Client: Which surface of the target does this nanobody cover?

Consultant: A largely hydrophobic patch formed by helices and neighbouring loops, with charged residues around it, on a winged helix-turn-helix domain-containing protein from Parabacteroides. The structures and outcomes discussed here are all computed predictions about the interface, not measurements.

Client: Here is the target: MLKVLSPKDFKLLYQLSEPLNQPVSREKLFQEIWEGKEAHDSLNNSISRLRKLLERDTTLSIDAVKGVGYILQKKTYSPHRN

And here is the starting binder: EVQVVESGGGLVQPGGSLRLSCAASGFTFNEGAVLFGWYRQAPGNQHERVAIIIPKGLTIYPDSVKGRFTISRDNAKNTGYLQMNSLKSEDTAVYYCATITLIDDDDDDEYWGQGTQVTVSS

Co-folded model of the target and the binder:
Amino acid sequence: MLKVLSPKDFKLLYQLSEPLNQPVSREKLFQEIWEGKEAHDSLNNSISRLRKLLERDTTLSIDAVKGVGYILQKKTYSPHRN
Amino acid sequence: EVQVVESGGGLVQPGGSLRLSCAASGFTFNEGAVLFGWYRQAPGNQHERVAIIIPKGLTIYPDSVKGRFTISRDNAKNTGYLQMNSLKSEDTAVYYCATITLIDDDDDDEYWGQGTQVTVSS
């Protein structure tokens, strides 16, 4: 059986994509995925796995936003046209 | 009871197109609960993820297929799709659809089909 994503990894991807191109706070991620627990290590590991998931799609990136949380950015406009 | 079944594979010349279908039964695609994806395996290789769509419509493709492959789903037909255009010999593989439901953190229900062969021959 081939695992696509763990349930928490999927929840994290969902939360970051719900406001695509907008920061999502660590507090919201802890509330939505870890029942409000400050699971910093688990969040970091999940972010690392999602970055590996996205690494072959160069239009997507997950970036840390200092003091806030994470942002999933998608480049939807072709750069060779401008 | 719960299953996904791929169809639409076949033999096609380079530059051609195919549309794969993934018919689901025993559950429904819905916007809040289901990750849907296509994977492929060529002989001697590991499985490669070629497309994912999440409920909000974000699609993820590796650069090797981006611009050529399009994942979609039709909730009314409970069916997912992979449109493959500009096919290359490197796209030859068995293609699988897979789903995962969004559930609590210790559940990992995955459903995989048996696969459909795509052969791009030149």

Consultant: Numbering runs sequentially along each chain, without an antibody scheme. Each variant is built on and compared with the incumbent, the best design so far.

Client: Verdict on L102M, in the binder's CDR3?

Consultant: Predicted neutral. Leucine rests against the target's Phe10 and Lys11. The more flexible methionine keeps both and also reaches Tyr14, without evident benefit, so the starting design remains the incumbent.

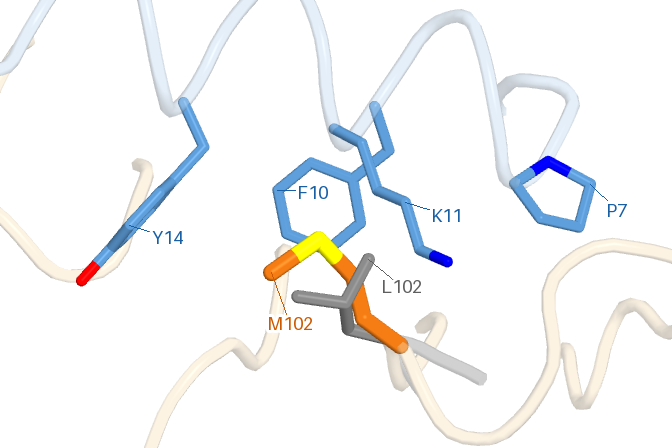
L102M near Pro7, Phe10, Lys11 and Tyr14, with the old side chain gray, the new one orange and target residues blue. Dashes in these pictures mark polar contacts in a single prediction; a bond that most other predictions lack is treated as absent in the text.

Client: What happens to binding in the D105Y variant?

Consultant: It likely stays put. This CDR3 aspartate only grazes the target's Lys11, and tyrosine finds no lasting partner for its ring. The replacement is dropped.

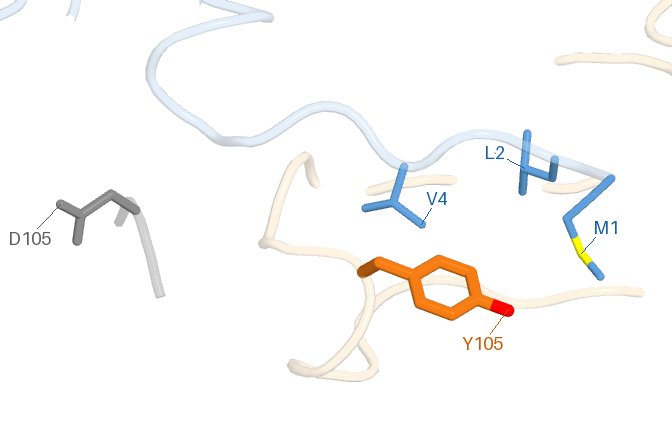
D105Y with target Met1, Leu2 and Val4, the old binder overlaid on the new pose.

Client: Consider V34H. Does it raise, lower, or preserve binding?

Consultant: It is expected to preserve it. Valine and the more polar histidine both just brush the target's Phe10 from CDR1, so valine stays.

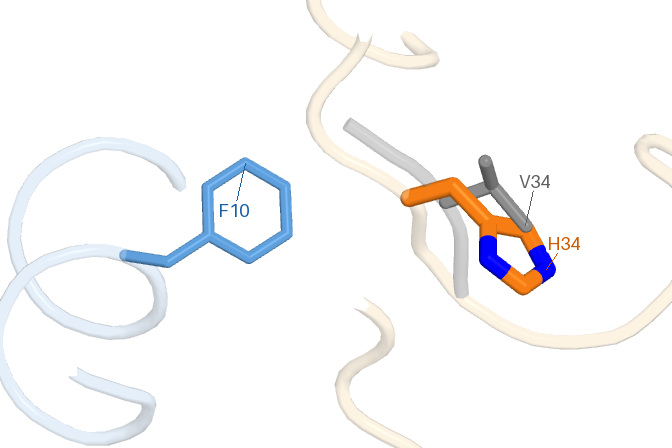
V34H beside target Phe10.

Client: What consequence does G32P/D107N have for binding?

Consultant: None is predicted, and neither replacement is kept. In CDR1, proline skims the target's Phe10 as well as the Tyr14 that glycine approaches, while CDR3 position 107 stays marginal to Pro7. Elsewhere, binder Leu102 trades target Lys11 for Pro7, and binder Glu110 loses its hydrogen bond to the backbone of target Val4.

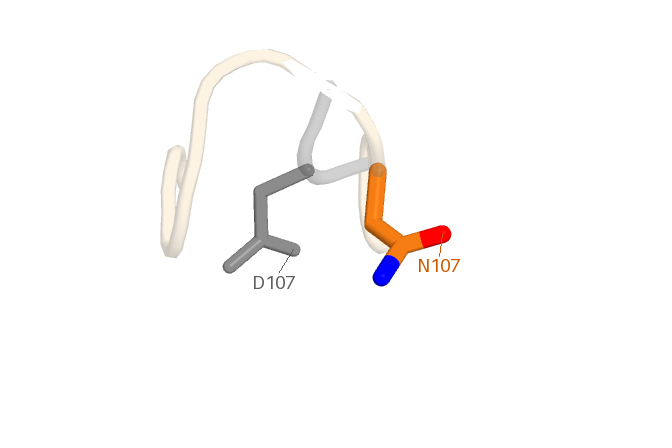
D107N, with no target residue near enough to draw.

Client: Verdict on D105Q?

Consultant: Neutral in the model, and not kept. Glutamine removes the negative charge but remains at the fringe of the target's Lys11, suggesting that this charge matters little in the starting design.

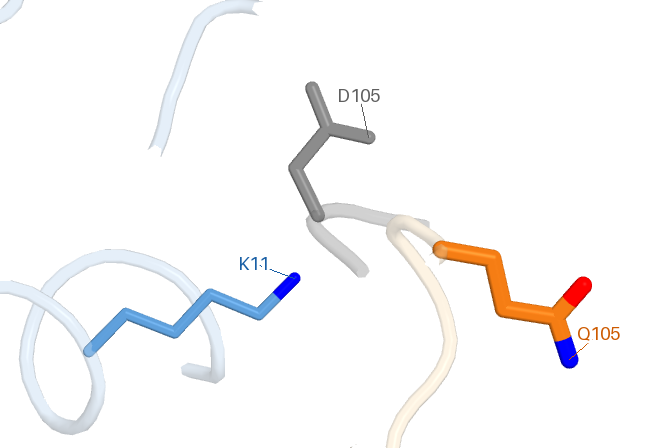
D105Q with target Lys11, the old binder overlaid on the new pose.

Client: What happens to binding in the G32W variant?

Consultant: It likely holds steady, so glycine stays. Even bulky tryptophan only brushes the target's Tyr14. Binder Asp105 gains a salt bridge to target Lys11 but nears the like-charged Glu35, and binder Glu110 loses its hydrogen bond to target Val4.

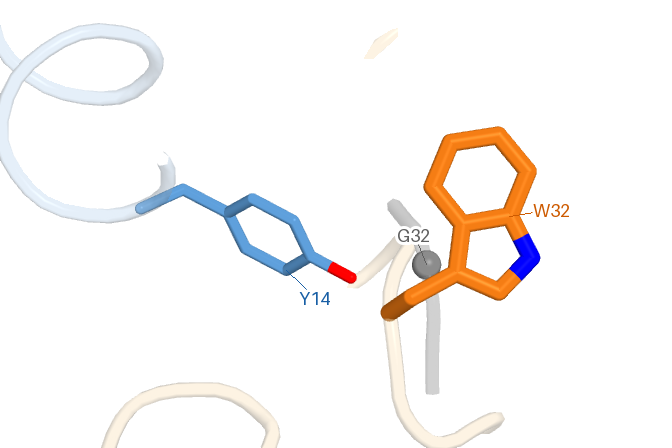
G32W beside target Tyr14.

Client: Consider L102F. Does it raise, lower, or preserve binding?

Consultant: It raises predicted binding, and this variant becomes the incumbent. Leucine touches the target's Phe10 and Lys11, whereas phenylalanine lies across Leu5, Ser6, Pro7 and Phe10. A broad ring plausibly suits this mostly nonpolar stretch, though other contacts shift too. Binder Asp105 pairs with target Lys11 while nearing Glu35, and binder Tyr39 and Glu110 lose contacts with target Val4.

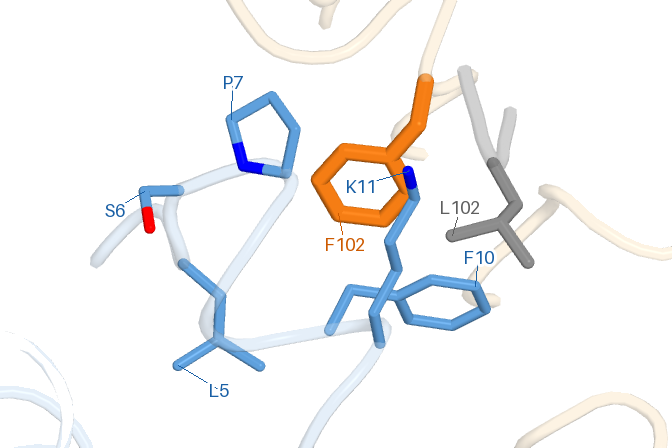
L102F with target Leu5, Ser6, Pro7, Phe10 and Lys11.

Client: What consequence does K56R have for binding?

Consultant: None is expected. This CDR2 lysine already lies against the target's Tyr14 and forms a salt bridge with Glu18. Arginine does the same and adds a hydrogen bond to Tyr14. Either long, positive side chain seems to serve, and lysine stays.

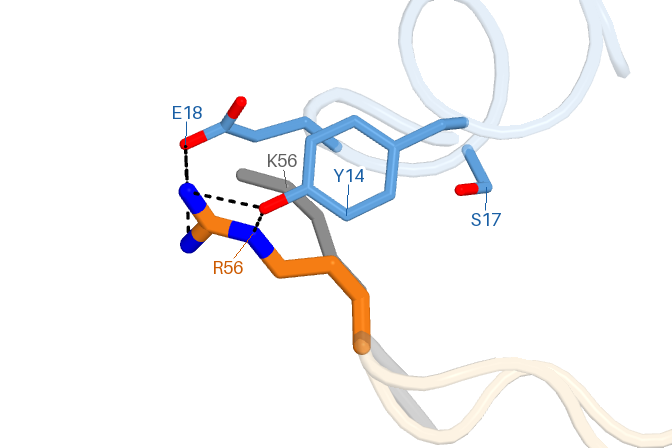
K56R with target Tyr14, Ser17 and Glu18.

Client: Verdict on P55E?

Consultant: Predicted detrimental. The CDR2 proline nestles against the target's Phe10 and Tyr14, while glutamate keeps only a glancing touch on Tyr14. A charged group probably suits these aromatic rings poorly. Binder Leu35 gains contact with target Leu5, but that does not compensate, and proline stays.

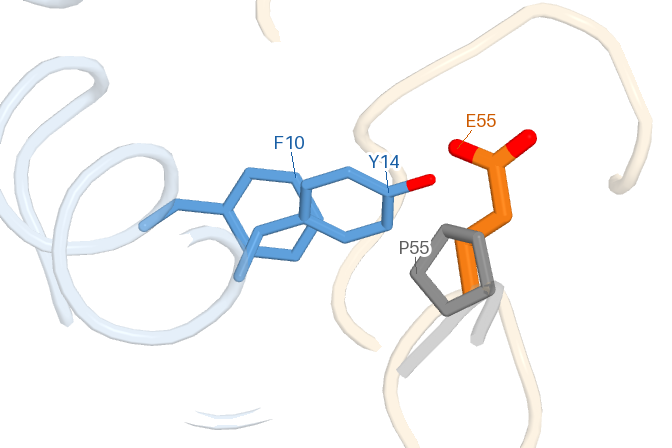
P55E with target Phe10 and Tyr14.

Client: What happens to binding in the E110G variant?

Consultant: It likely goes down, so glutamate is retained. In the incumbent, this CDR3 residue hydrogen-bonds to the backbone of target Leu2. Glycine loses that bond and scarcely reaches Val4, while binder Asp105 parts from target Lys11 and Glu35. The missing side chain, or a looser loop, may be responsible.

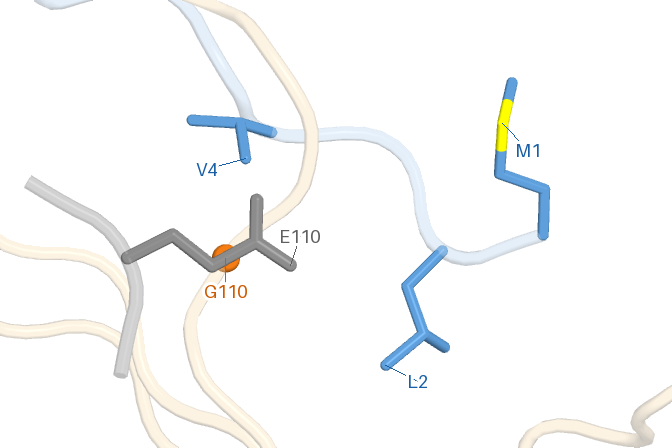
E110G with target Met1, Leu2 and Val4.

Client: Consider I100F. Does it raise, lower, or preserve binding?

Consultant: It lowers modelled binding and is discarded. The CDR3 isoleucine leans on the target's Leu2, but phenylalanine settles against nothing on the target. The larger, rigid ring may not fit there.

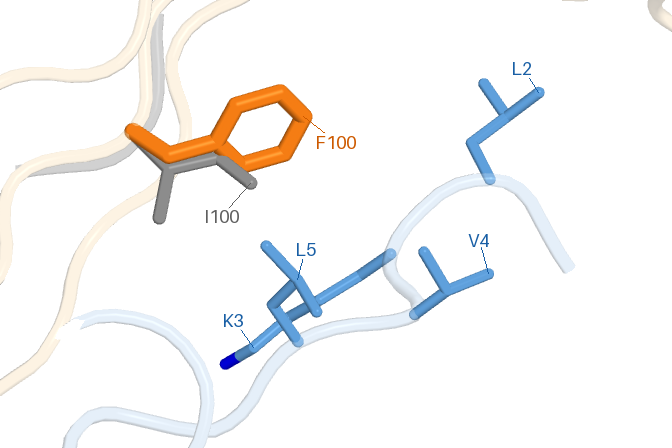
I100F with target Leu2, Lys3, Val4 and Leu5.

Client: What consequence does Y61L have for binding?

Consultant: Binding is predicted to strengthen, and Y61L joins L102F in the incumbent. Both residues hydrogen-bond to the target's Asp57 through the CDR2 backbone. Binder Lys66 gains contact with target Tyr77, and binder Ile60 loses contact with Asp57. These small shifts do not clearly explain the gain.

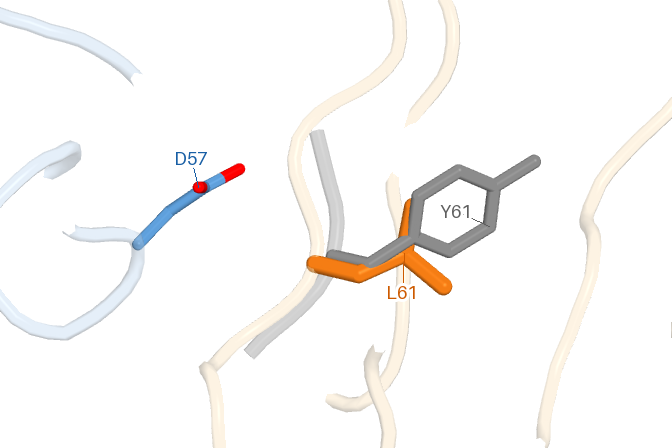
Y61L beside target Asp57.

Client: Verdict on I100L?

Consultant: Computed as neutral, so isoleucine stays. Here it only skims the target's Lys3, and leucine only skims Leu5. The position seems to tolerate an aliphatic side chain of the same size better than a ring.

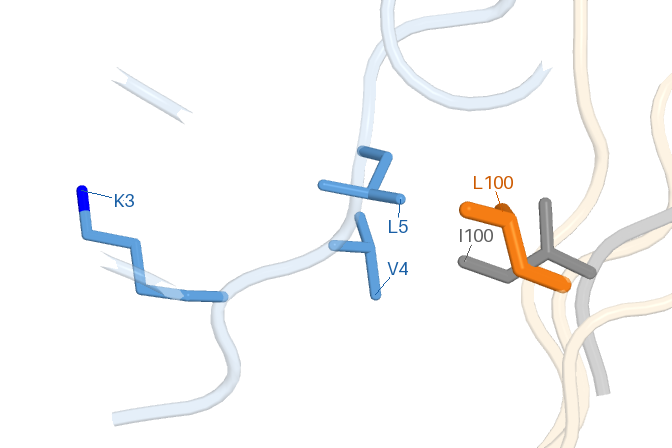
I100L with target Lys3, Val4 and Leu5.

Client: What happens to binding in the D104Y variant?

Consultant: It likely stays put, and the incumbent stands. The CDR3 aspartate grazes the target's Pro7, and tyrosine makes no persistent contact. Binder Tyr39 picks up target Met1, while binder Pro55 loses target Tyr14.

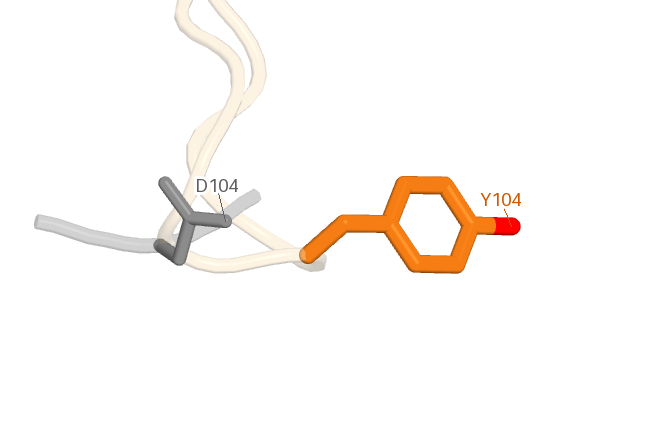
D104Y, the old binder overlaid on the new pose, with no target residue near enough to draw.

Client: Consider F29S/V34L, both in CDR1. Does the pair raise, lower, or preserve binding?

Consultant: It is predicted to raise it, and both enter the incumbent. Position 29 has no stable target contact before or after. Leu34 sits against the target's Phe10, which the shorter valine hardly reaches. Binder Leu35, Leu58 and Glu110 also gain contacts with target Val4, Leu13 and Lys3, respectively. Longer nonpolar reach at 34 is a plausible reason, but neither replacement is tested alone, so the credit belongs to the pair.

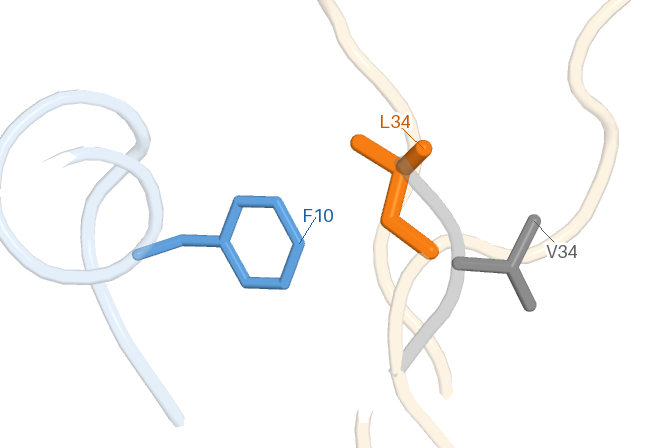
V34L beside target Phe10.

Client: What consequence does the reversal L61Y have for binding?

Consultant: Binding is expected to weaken, so leucine stays. The backbone hydrogen bond to target Asp57 persists, and binder Asp105 moves near the like-charged target Glu35. The result agrees with Y61L, though the local contacts again leave it unexplained.

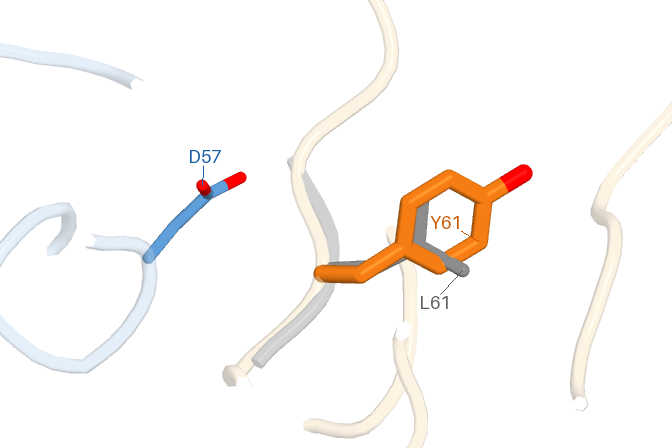
L61Y beside target Asp57.

Client: Verdict on F102A?

Consultant: Predicted neutral, and phenylalanine stays. Alanine gives up the ring's contact with target Phe10, but binder Ile103 moves onto Phe10 and Lys11. That neighbour may compensate, so in this design covering Phe10 could matter more than which residue covers it.

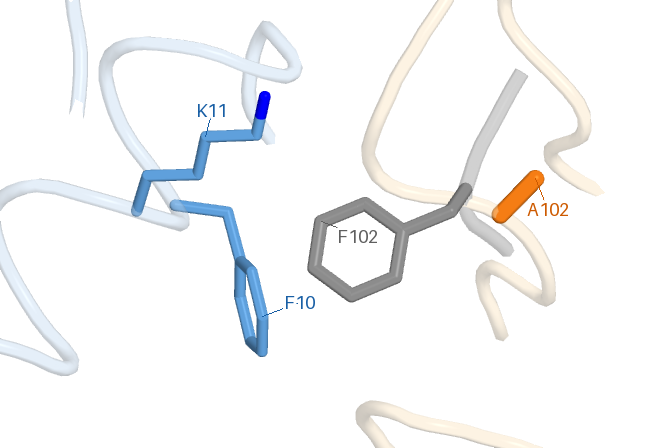
F102A with target Phe10 and Lys11.

Client: What happens to binding in the L61Y/D109T variant?

Consultant: It likely goes down, and neither replacement is kept. Position 61 retains its backbone bond to target Asp57, and CDR3 position 109 has no regular target partner either way. L61Y alone is already unfavourable and could account for the loss, while the separate effect of D109T is unknown.

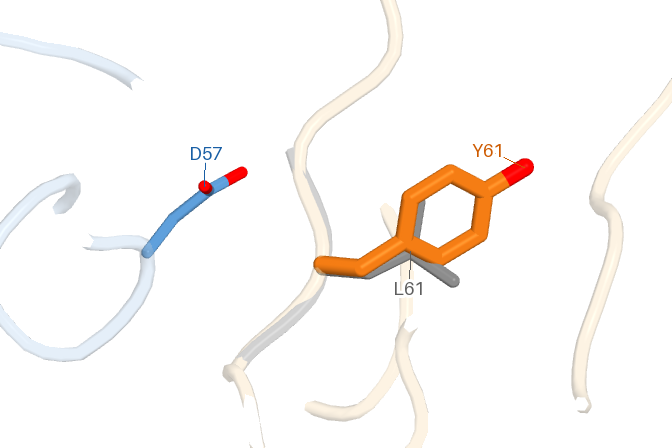
The L61Y replacement of this pair, beside target Asp57.

Client: Which design comes out best overall?

Consultant: The one carrying F29S/V34L/Y61L/L102F. Its predicted binding is far better than the starting design's, with moderate confidence in the modelled interface. Its sequence is: EVQVVESGGGLVQPGGSLRLSCAASGFTSNEGALLFGWYRQAPGNQHERVAIIIPKGLTILPDSVKGRFTISRDNAKNTGYLQMNSLKSEDTAVYYCATITFIDDDDDDEYWGQGTQVTVSS

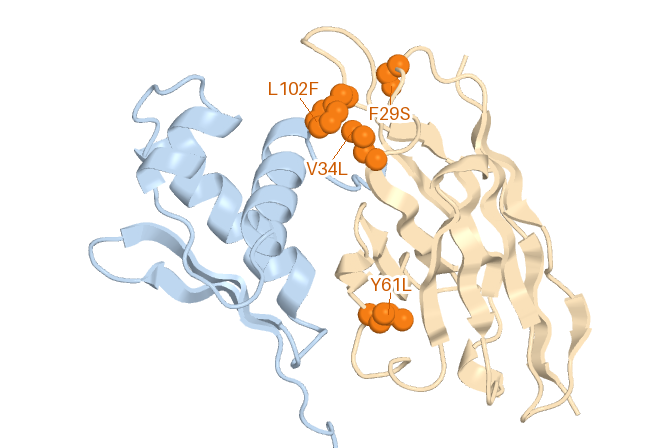
The final complex, with the target pale blue, the binder pale orange and side chains that differ from the start as orange spheres.

Client: So what does this target want from a binder?

Consultant: The predictions favor nonpolar cover around the target's Phe10, supplied by binder Leu34, Leu35, Ile54, Pro55, Ile100 and Phe102. Leu34 is supported only together with Ser29, and the ring at 102 looks dispensable when Ile103 steps in. They also favor leucine over tyrosine at 61, glutamate at 110 to hydrogen-bond with the target's N-terminal backbone, and either lysine or arginine at 56 facing target Glu18.

Other modelled contacts are untested by replacement. Binder Tyr39, His47 and Trp112 cover the target's N-terminal Leu2 and Val4 region, while binder Ile52 and Ile60 meet target Leu53, Leu54 and Leu60. Binder Asp63 and Lys66 make polar contacts with the target loop from Arg56 to Thr59.

The predictions argue against glutamate at 55, phenylalanine at 100 and glycine at 110. They show no reward for aromatic bulk at binder positions 32, 104 or 105, where the added rings find little to rest on.